# An antibody Fv against a heavy metal response regulator

The target was a heavy metal response regulator from Pseudomonadota, possibly a single domain of it.

Target: MRLELTAKEFSLLSVLARRQGEILSKTSIAEMVWDINFDSDANVVEVAIKRLRAKLDGPHEQKLLHTIRGMGYVLENRGAD

Starting Fv, numbered sequentially along each chain: VH: QVQLVQSGAEVKKPGSSVKVSCKASGGNISKLVISWVRQAPGQGLEWMGWILGFGSFTNYAQKFQGRVIITADESSNTAYMELNSLKSEDTAVYYCAKLRENLGPRGRGGISYYLDIWGQGTMVTVSS VL: DIVLTQTPLSLPVSLGDQASISCRSSQSLLDSDGNNALHWYLQKPGQSPKLLIYKASNRASGVPDRFSGSGSGTDFTLKISRVEAEDLGVYFCSQNLEVVRFTFGAGTKLELK

Backbone model:
């Protein structure tokens, strides 16, 4: 699957892929990708997740980037069903 | 520590294709970004594209778009680069290399990207 | 798009000399985090390239103190304070400001006079 990503979108994807299957909090992602502390407004993470998910979900409805309400985000291939 | 071992040298005719393998050890290819870089004899380095093993996401340099196919096979822990419609100017050593993200202290900070682990190279010769 | 121009292309030295290699970018390599996305590699004869300096000035693990990188934006320099025989080879600068595009300078061959 071909992807055209900004530098931050790629950073987000690579962090999630390196820890695939692990739920990463918004705060952890903000620190690792944007180098912002946990006191900062992390809306940048939410925007980046939305943009990345849109690029990953192409016309085939691949569900690889998941939001776990109240916990964060996880990249995983959930297989059939 | 990750290591990358590539397939052996190949001699090809113009118009044919070559597929070079890059087997990873000491790490899971699904978690790695692998780049392919070539070096024509006596010349510099030329980036061809990358693959993220998870989901087989790729991006190709514009020069190679339409001729290069980069794949990864999780079961064999191996990445592949296929170059089609070979010409004599495609004669080069082809390298696979692992992308490294360098996080700041204690895993915090910005991320920089560089190629930290390289395969040994695969010579591909295209001649009549 | 981003073009890296290295000078000189060949740098003859005697062992113990100080060496200086320039890399100039057609565009600023400062990213939004204030880091220079400029890296240096050394390729010794018959070997694959190895990372030497990342983010313009940071030495990679195991790289001796005699190597230093400097510069910001468009102009970068690699210096070797005292050249040793093991330092001979071709030095490449590389950029990845746009994550999906790496480009390399043409290389500087450090060789004995």
């Amino acid at each position: 699957m071909r992807l055209e990503l900004t530098a931050k979108e790629f950073s987000l994807l690579s962090v999630l892929a390196r820890r695939q299957g692990e739920i990463l909090s918004k705060t952890s992602i903000a620190e690792m990708v944007w180098d912002i502390n946990f006191d900062s407004d992390a809306n940048v993470v939410e925007v980046a997740i939305k943009r990345l998910r849109a690029k990953l979900d192409g016309p085939h409805e691949q569900k690889l980037l998941h939001t776990i309400r109240g916990m964060g985000y996880v990249l995983e291939n959930r297989g059939a069903d | 520590q990750v290591q990358l071992v590539q397939s052996g040298a190949e001699v090809k005719k113009p118009g044919s294709s070559v597929k070079v393998s890059c087997k990873a050890s000491g790490g899971n290819i699904s978690k790695l970004v692998i780049s392919w870089v070539r070096q024509a004899p006596g010349q510099g380095l030329e980036w061809m594209g990358w693959i993220l093993g998870f989901g087989s996401f790729t991006n190709y340099a514009q020069k190679f778009q339409g001729r290069v196919i980069i794949t990864a096979d999780e079961s064999s822990n191996t990445a592949y680069m296929e170059l089609n419609s070979l010409k004599s100017e495609d004669t080069a050593v082809y390298y696979c290399a692992k992308l490294r993200e360098n996080l700041g202290p204690r895993g915090r900070g910005g991320i920089s990207y560089y190629l930290d682990i390289w395969g040994q190279g695969t010579m591909v010769t295209v001649s009549s | 798009d981003i073009v890296l121009t290295q000078t000189p292309l060949s740098l003859p030295v005697s062992l113990g000399d100080q060496a200086s290699i320039s890399c100039r970018s057609s565009q600023s390599l400062l990213d939004s985090d204030g880091n220079n996305a400029l890296h240096w590699y050394l390729q010794k004869p018959g070997q694959s390239p190895k990372l030497l300096i990342y983010k313009a000035s940071n030495r990679a693990s195991g790289v001796p103190d005699r190597f230093s990188g400097s510069g910001s934006g468009t102009d970068f320099t690699l210096k070797i304070s005292r050249v040793e025989a093991e330092d001979l080879g071709v030095y490449f600068c590389s950029q990845n400001l746009e994550v999906v595009r790496f480009t390399f300078g043409a290389g500087t061959k450090l060789e004995l006079k």

All structures and outcomes here are a model's predictions, plausible but unverified by measurement.

## The heavy-chain loops

The first mutant was heavy-chain T58->S/R108->K/G109->R/Y113->W. T58 had backbone hydrogen bonds to target M1 and L3, R108 a salt bridge to E31, and G109 backbone bonds to E31 and D35. Y113 lay against F10 and hydrogen-bonded to S11. The predicted binding call was essentially no change. S58 kept its backbone bonds, K108 gave up E31, W113 made no lasting contact, and R109 formed a salt bridge with D35. Gains and losses may have cancelled, and the starting design remained the current lead.

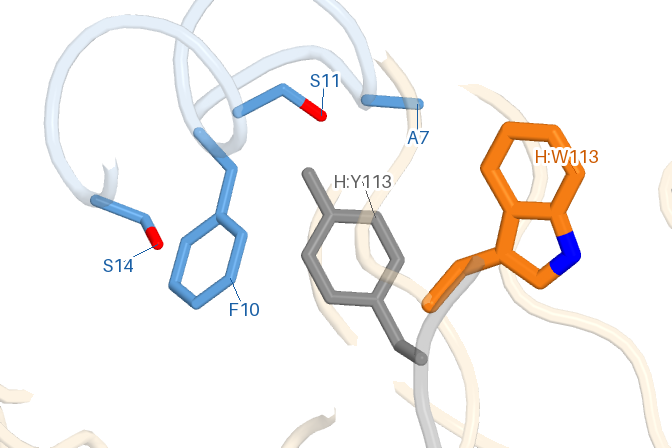
Heavy-chain Y113->W near target A7, F10, S11 and S14, with the old side chain gray, the new one orange and target residues blue. Only one of the repeated predictions is pictured each time, with dashes for its possible hydrogen bonds; only those that persist from model to model count as bonds in the text.

Heavy-chain N59->D replaced an amide that hydrogen-bonded to target E4 and the L3 backbone. The mutant was expected to bind more avidly and became the current lead. D59 rested on L3 but put its negative charge near E4, which hardly explained a gain. Later models showed a salt bridge to target R2, a possible compensation.

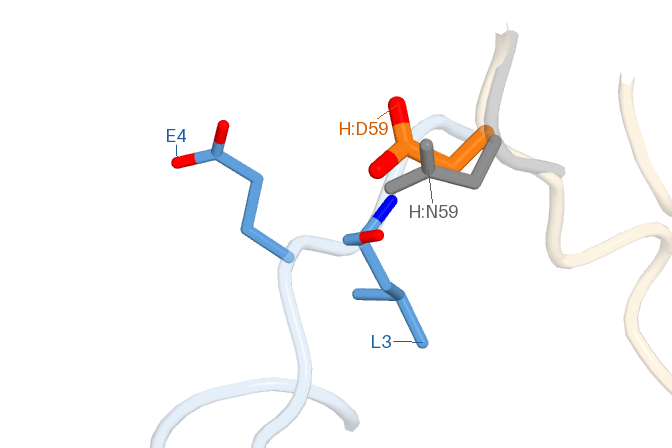
Heavy-chain N59->D beside target L3 and E4.

Heavy-chain Y113->F removed the hydroxyl from a residue that now touched target F10 and hydrogen-bonded to S11 and S14. Predicted affinity was flat, and the edit was not kept. F113 lay against all three residues, suggesting that the hydrogen bonds were dispensable.

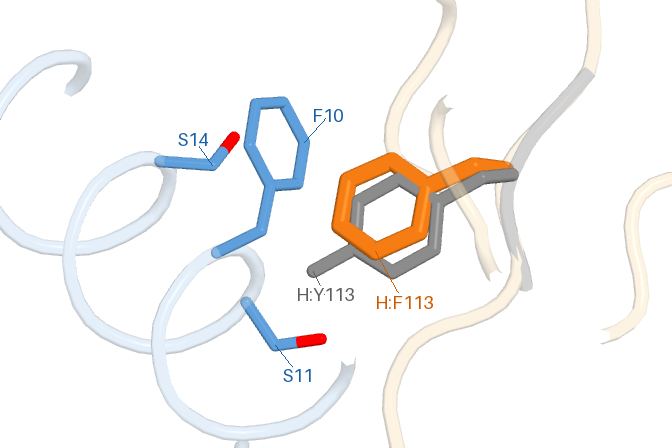
Heavy-chain Y113->F beside target F10, S11 and S14.

Heavy-chain L52->I altered a CDR-H2 contact with target L13 and A17. This form performed worse than the current lead in the binding prediction. I52 touched F10 and L13 but lost A17. Isoleucine branches closer to the backbone, which probably suited this helical surface less well.

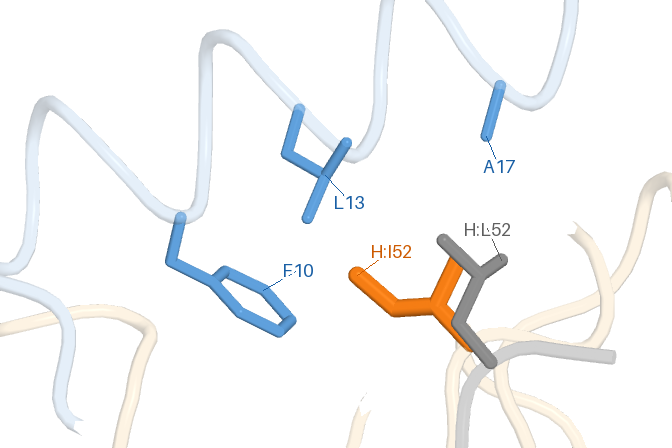
Heavy-chain L52->I among target F10, L13 and A17.

Heavy-chain S30->K lengthened a CDR-H1 residue whose backbone bonded to target Q20. Predicted binding persisted about unchanged, so serine stayed. K30 kept the bond and leaned on Q20, while neighboring K31 lost that contact, apparently an even exchange.

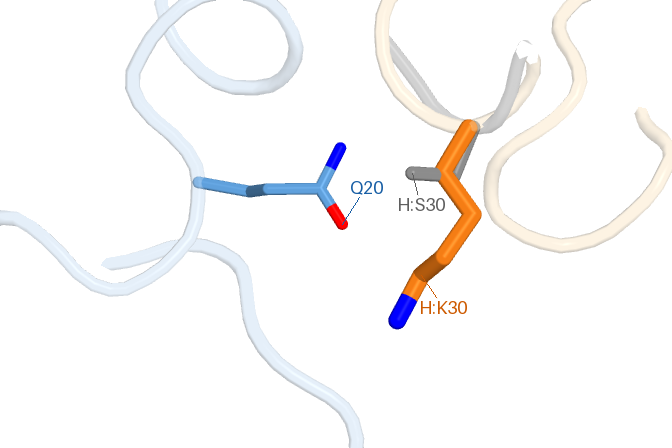
Heavy-chain S30->K beside target Q20.

## The CDR3 loops and the target helices

Light-chain V100->P changed a CDR-L3 residue resting on target F10. It tended to improve modelled binding, and the mutant became the current lead. P100 still touched F10, and heavy-chain L103 gained contact with target M32. Proline restricts the backbone, so it may have held the loop in a useful shape.

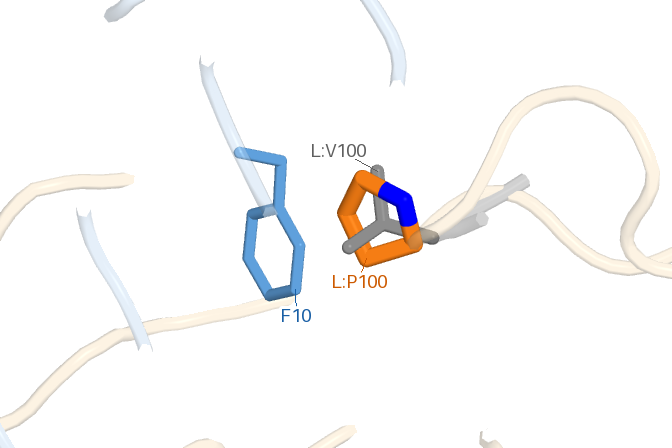
Light-chain V100->P against target F10.

Heavy-chain G110->V added a side chain where glycine only grazed target M32 and D35. The computed binding call was no real change, and glycine was retained. V110 merely brushed M32, probably burying too little surface to matter.

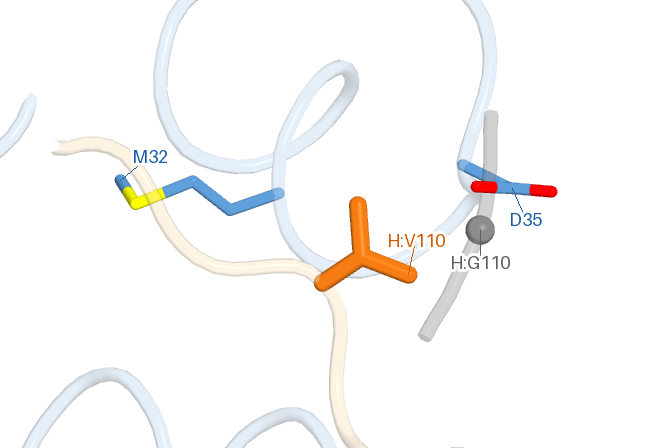
Heavy-chain G110->V near target M32 and D35, with the old binder laid onto the new pose.

In heavy-chain D59->N/L103->Y/I111->G/Y113->F, D59 had paired with target R2 and touched L3, L103 and I111 had met M32, and Y113 had engaged F10, S11 and S14. The mutant was expected to bind less avidly than the current lead. N59 recovered its original hydrogen bonds, Y103 reached V15, R18 and M32, and F113 kept F10 and S11. G111 had no stable contact. Losing its hydrophobic side chain was a plausible cost, though that edit was never isolated.

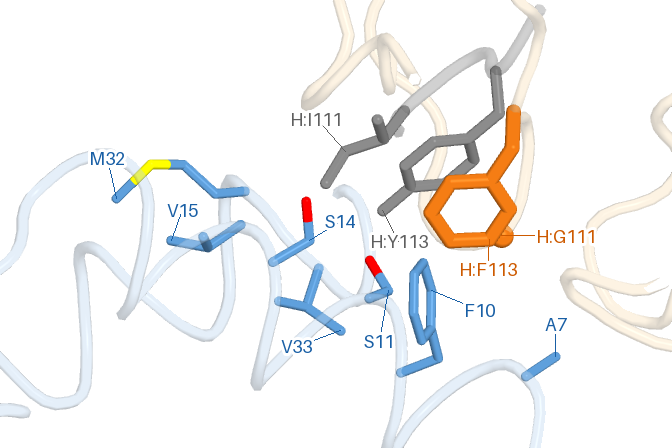
Heavy-chain Y113->F/I111->G near target F10, S11, S14, M32 and V33.

## The hydrophobic patches and their edges

Heavy-chain F57->E put a carboxylate in place of a ring nestled among target M1, L3, L56 and L64. Predicted affinity fell sharply. The model found no reliable binding arrangement, so new contacts could not be assigned. Burying a charge among nonpolar side chains was probably too costly.

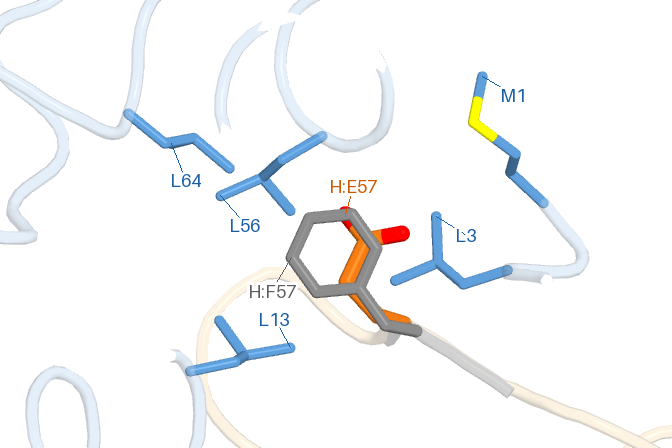
Heavy-chain F57->E with target M1, L3, L13, L56 and L64.

Heavy-chain L99->I reshaped a CDR-H3 residue lying on target F10. In predicted binding, this form did worse than the current lead. I99 no longer held the ring, and heavy-chain I111 lost target M32. Leucine's shape seemed to matter, since an equally hydrophobic isomer could not replace it.

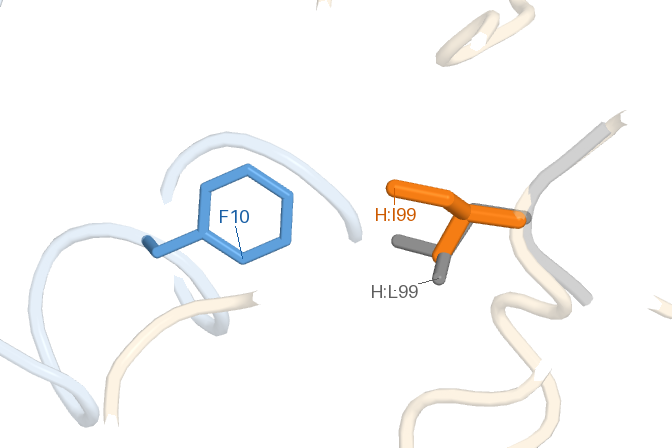
Heavy-chain L99->I near target F10.

The next mutant joined heavy-chain F54->Y/E101->D/Y113->E with light-chain V99->A. F54 had touched target Q20, L64, L75, E76 and N77, and E101 had bonded to S14 and R18. Y113 had met F10, S11 and S14, and V99 had covered A7 and F10. Modelled binding deteriorated. Y54 added hydrogen bonds to the E76 and N77 backbone, but the shorter D101 and A99 scarcely reached the target, and E113 lost steady contact. Those losses together probably outweighed the new bonds.

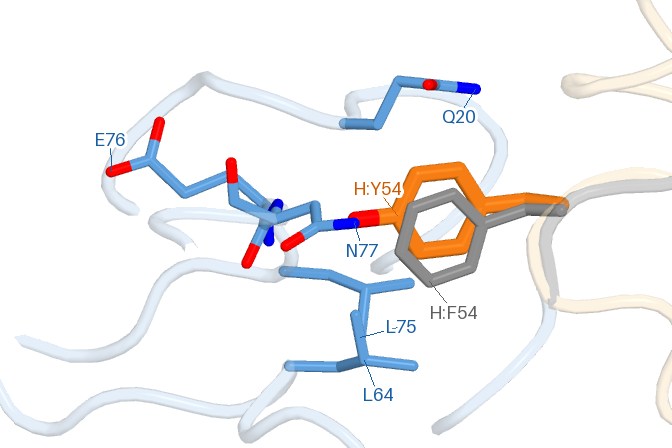
Heavy-chain F54->Y among target Q20, L64, L75, E76 and N77.

## The light-chain loops

Light-chain P100->W put a large aromatic side chain where proline met target F10. It tended to worsen computed binding. W100 spread over L5, T6, A7 and F10, yet the broader contact did not pay, perhaps because of crowding or the loss of proline's rigidity.

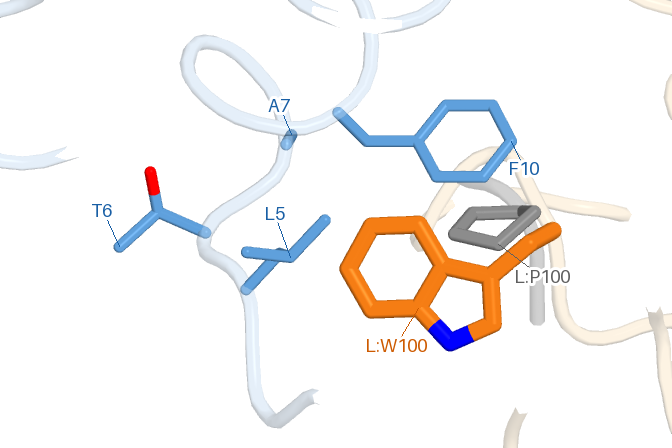
Light-chain P100->W against target L5, T6, A7 and F10.

Light-chain S32->G trimmed a CDR-L1 residue that only skimmed target K8. The predicted binding call was about the same, and the edit was dropped. G32 made no persistent contact, suggesting that serine had contributed little.

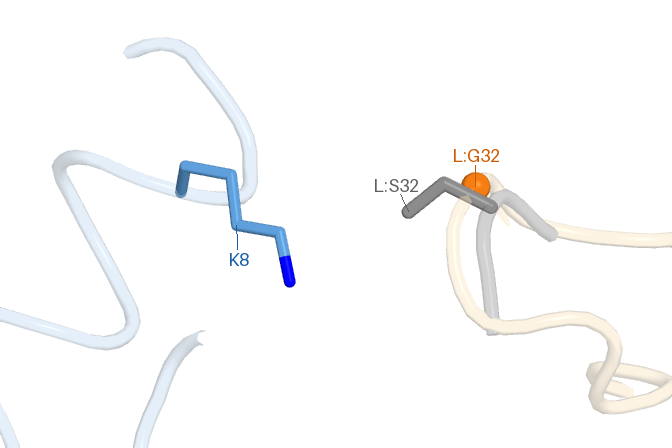
Light-chain S32->G near target K8.

Light-chain P100->M offered a long, flexible side chain in place of proline's contact with target F10. The mutant was expected to bind far less avidly than the current lead. M100 still touched F10, but light-chain R101 came near the like-charged target R2. Heavy-chain W50 lost target L5, and T58 lost its backbone bond to L3. The disturbance seemed to spread across both chains, consistent with a structural role for proline.

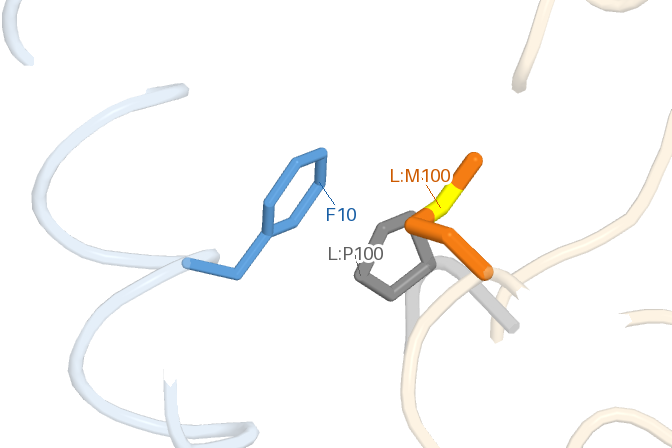
Light-chain P100->M against target F10.

## Around the rim and along CDR-H2

Heavy-chain G109->N changed a residue whose backbone hydrogen-bonded to target D35. Computed affinity stayed level, and the current lead stood. N109 made the same bond, which evidently did not require glycine.

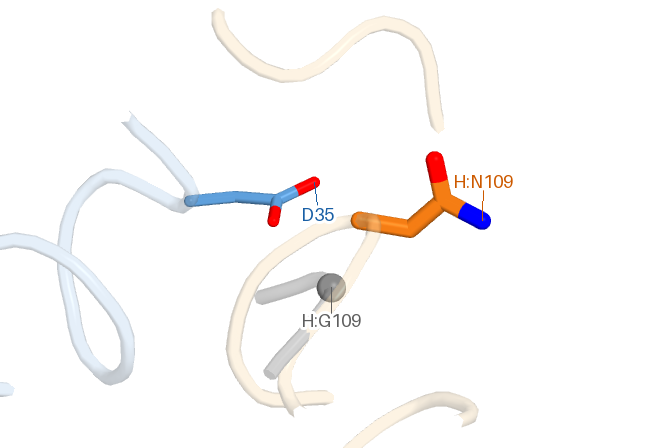
Heavy-chain G109->N beside target D35.

Heavy-chain S30->G/K31->F/L99->Q was combined with light-chain D33->P. S30 had bonded to target Q20, K31 had touched R18 and Q20, L99 had met F10, and D33 had formed a salt bridge with K8. The form performed worse than the current lead in predicted binding. All three heavy-chain positions kept their partners, whereas P33 hardly touched K8. The lost salt bridge or a polar glutamine against F10 could have been responsible.

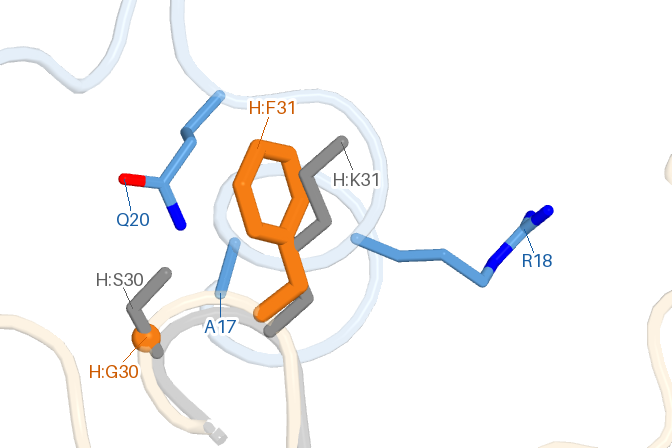
Heavy-chain K31->F/S30->G near target A17, R18 and Q20.

In heavy-chain F57->I/T58->M/D59->N/L103->Y, F57 had sat among target M1, L3, L56 and L64, and T58 had backbone bonds to M1 and L3. D59 had engaged R2 and L3, and L103 had touched M32. Predicted binding improved, making this the current lead. I57 exchanged L64 for L13, and M58 kept its backbone bonds while adding side-chain contact with M1 and R2. N59 hydrogen-bonded to R2, E4 and the L3 backbone, and Y103 stayed on M32.

Light-chain R101 also gained a salt bridge to target E4. A closer fit along the target's N-terminal segment may explain the gain, but no single edit could be credited. D59->N and L103->Y had also appeared in a mutant predicted to be weaker, so their value may depend on context.

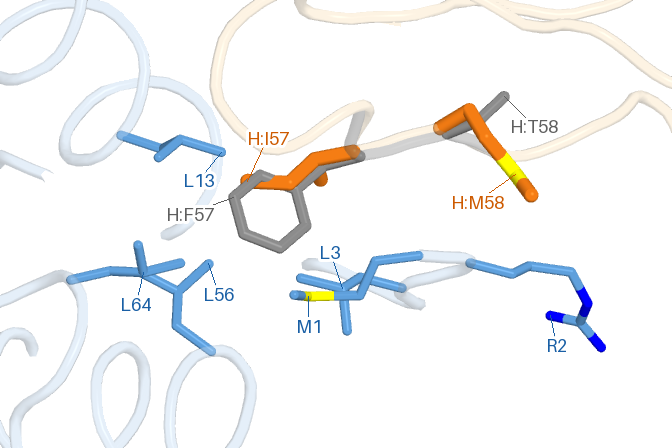
Heavy-chain F57->I/T58->M among target M1, R2, L3, L13, L56 and L64.

## What the target favored

That last mutant was the best overall, with predicted binding far better than the start and a confidently modelled interface. It carried heavy-chain F57->I/T58->M/L103->Y and light-chain V100->P, with heavy-chain position 59 back at asparagine.

Final design: VH: QVQLVQSGAEVKKPGSSVKVSCKASGGNISKLVISWVRQAPGQGLEWMGWILGFGSIMNYAQKFQGRVIITADESSNTAYMELNSLKSEDTAVYYCAKLRENYGPRGRGGISYYLDIWGQGTMVTVSS VL: DIVLTQTPLSLPVSLGDQASISCRSSQSLLDSDGNNALHWYLQKPGQSPKLLIYKASNRASGVPDRFSGSGSGTDFTLKISRVEAEDLGVYFCSQNLEVPRFTFGAGTKLELK

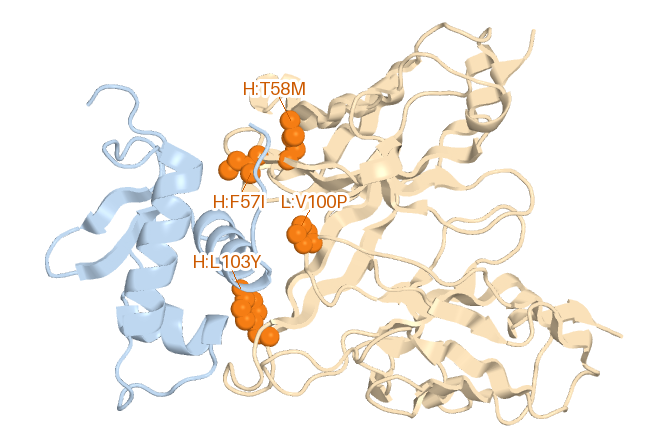
The final complex, with the target pale blue, the binder pale orange and side chains that differ from the start as orange spheres.

The predictions favored well-fitted nonpolar side chains at two sites. Around target F10, L13 and A17, they preferred leucine at heavy-chain 52 and 99 and proline at light-chain 100, and accepted tyrosine or phenylalanine at heavy-chain 113. The patch around target M1, L3 and L56 took phenylalanine or isoleucine at heavy-chain 57, beside backbone pairing through 56 and 58.

The best design also kept heavy-chain F54 against target L64 and L75, heavy-chain Y103 and I111 on M32, a polar heavy-chain 59 near R2 and E4, and light-chain D33 opposite K8. Heavy-chain 30, 109 and 110 and light-chain 32 tolerated the single edits tried. The predictions argued against a negative charge at heavy-chain 57, isoleucine at heavy-chain 52 or 99, and large side chains at light-chain 100.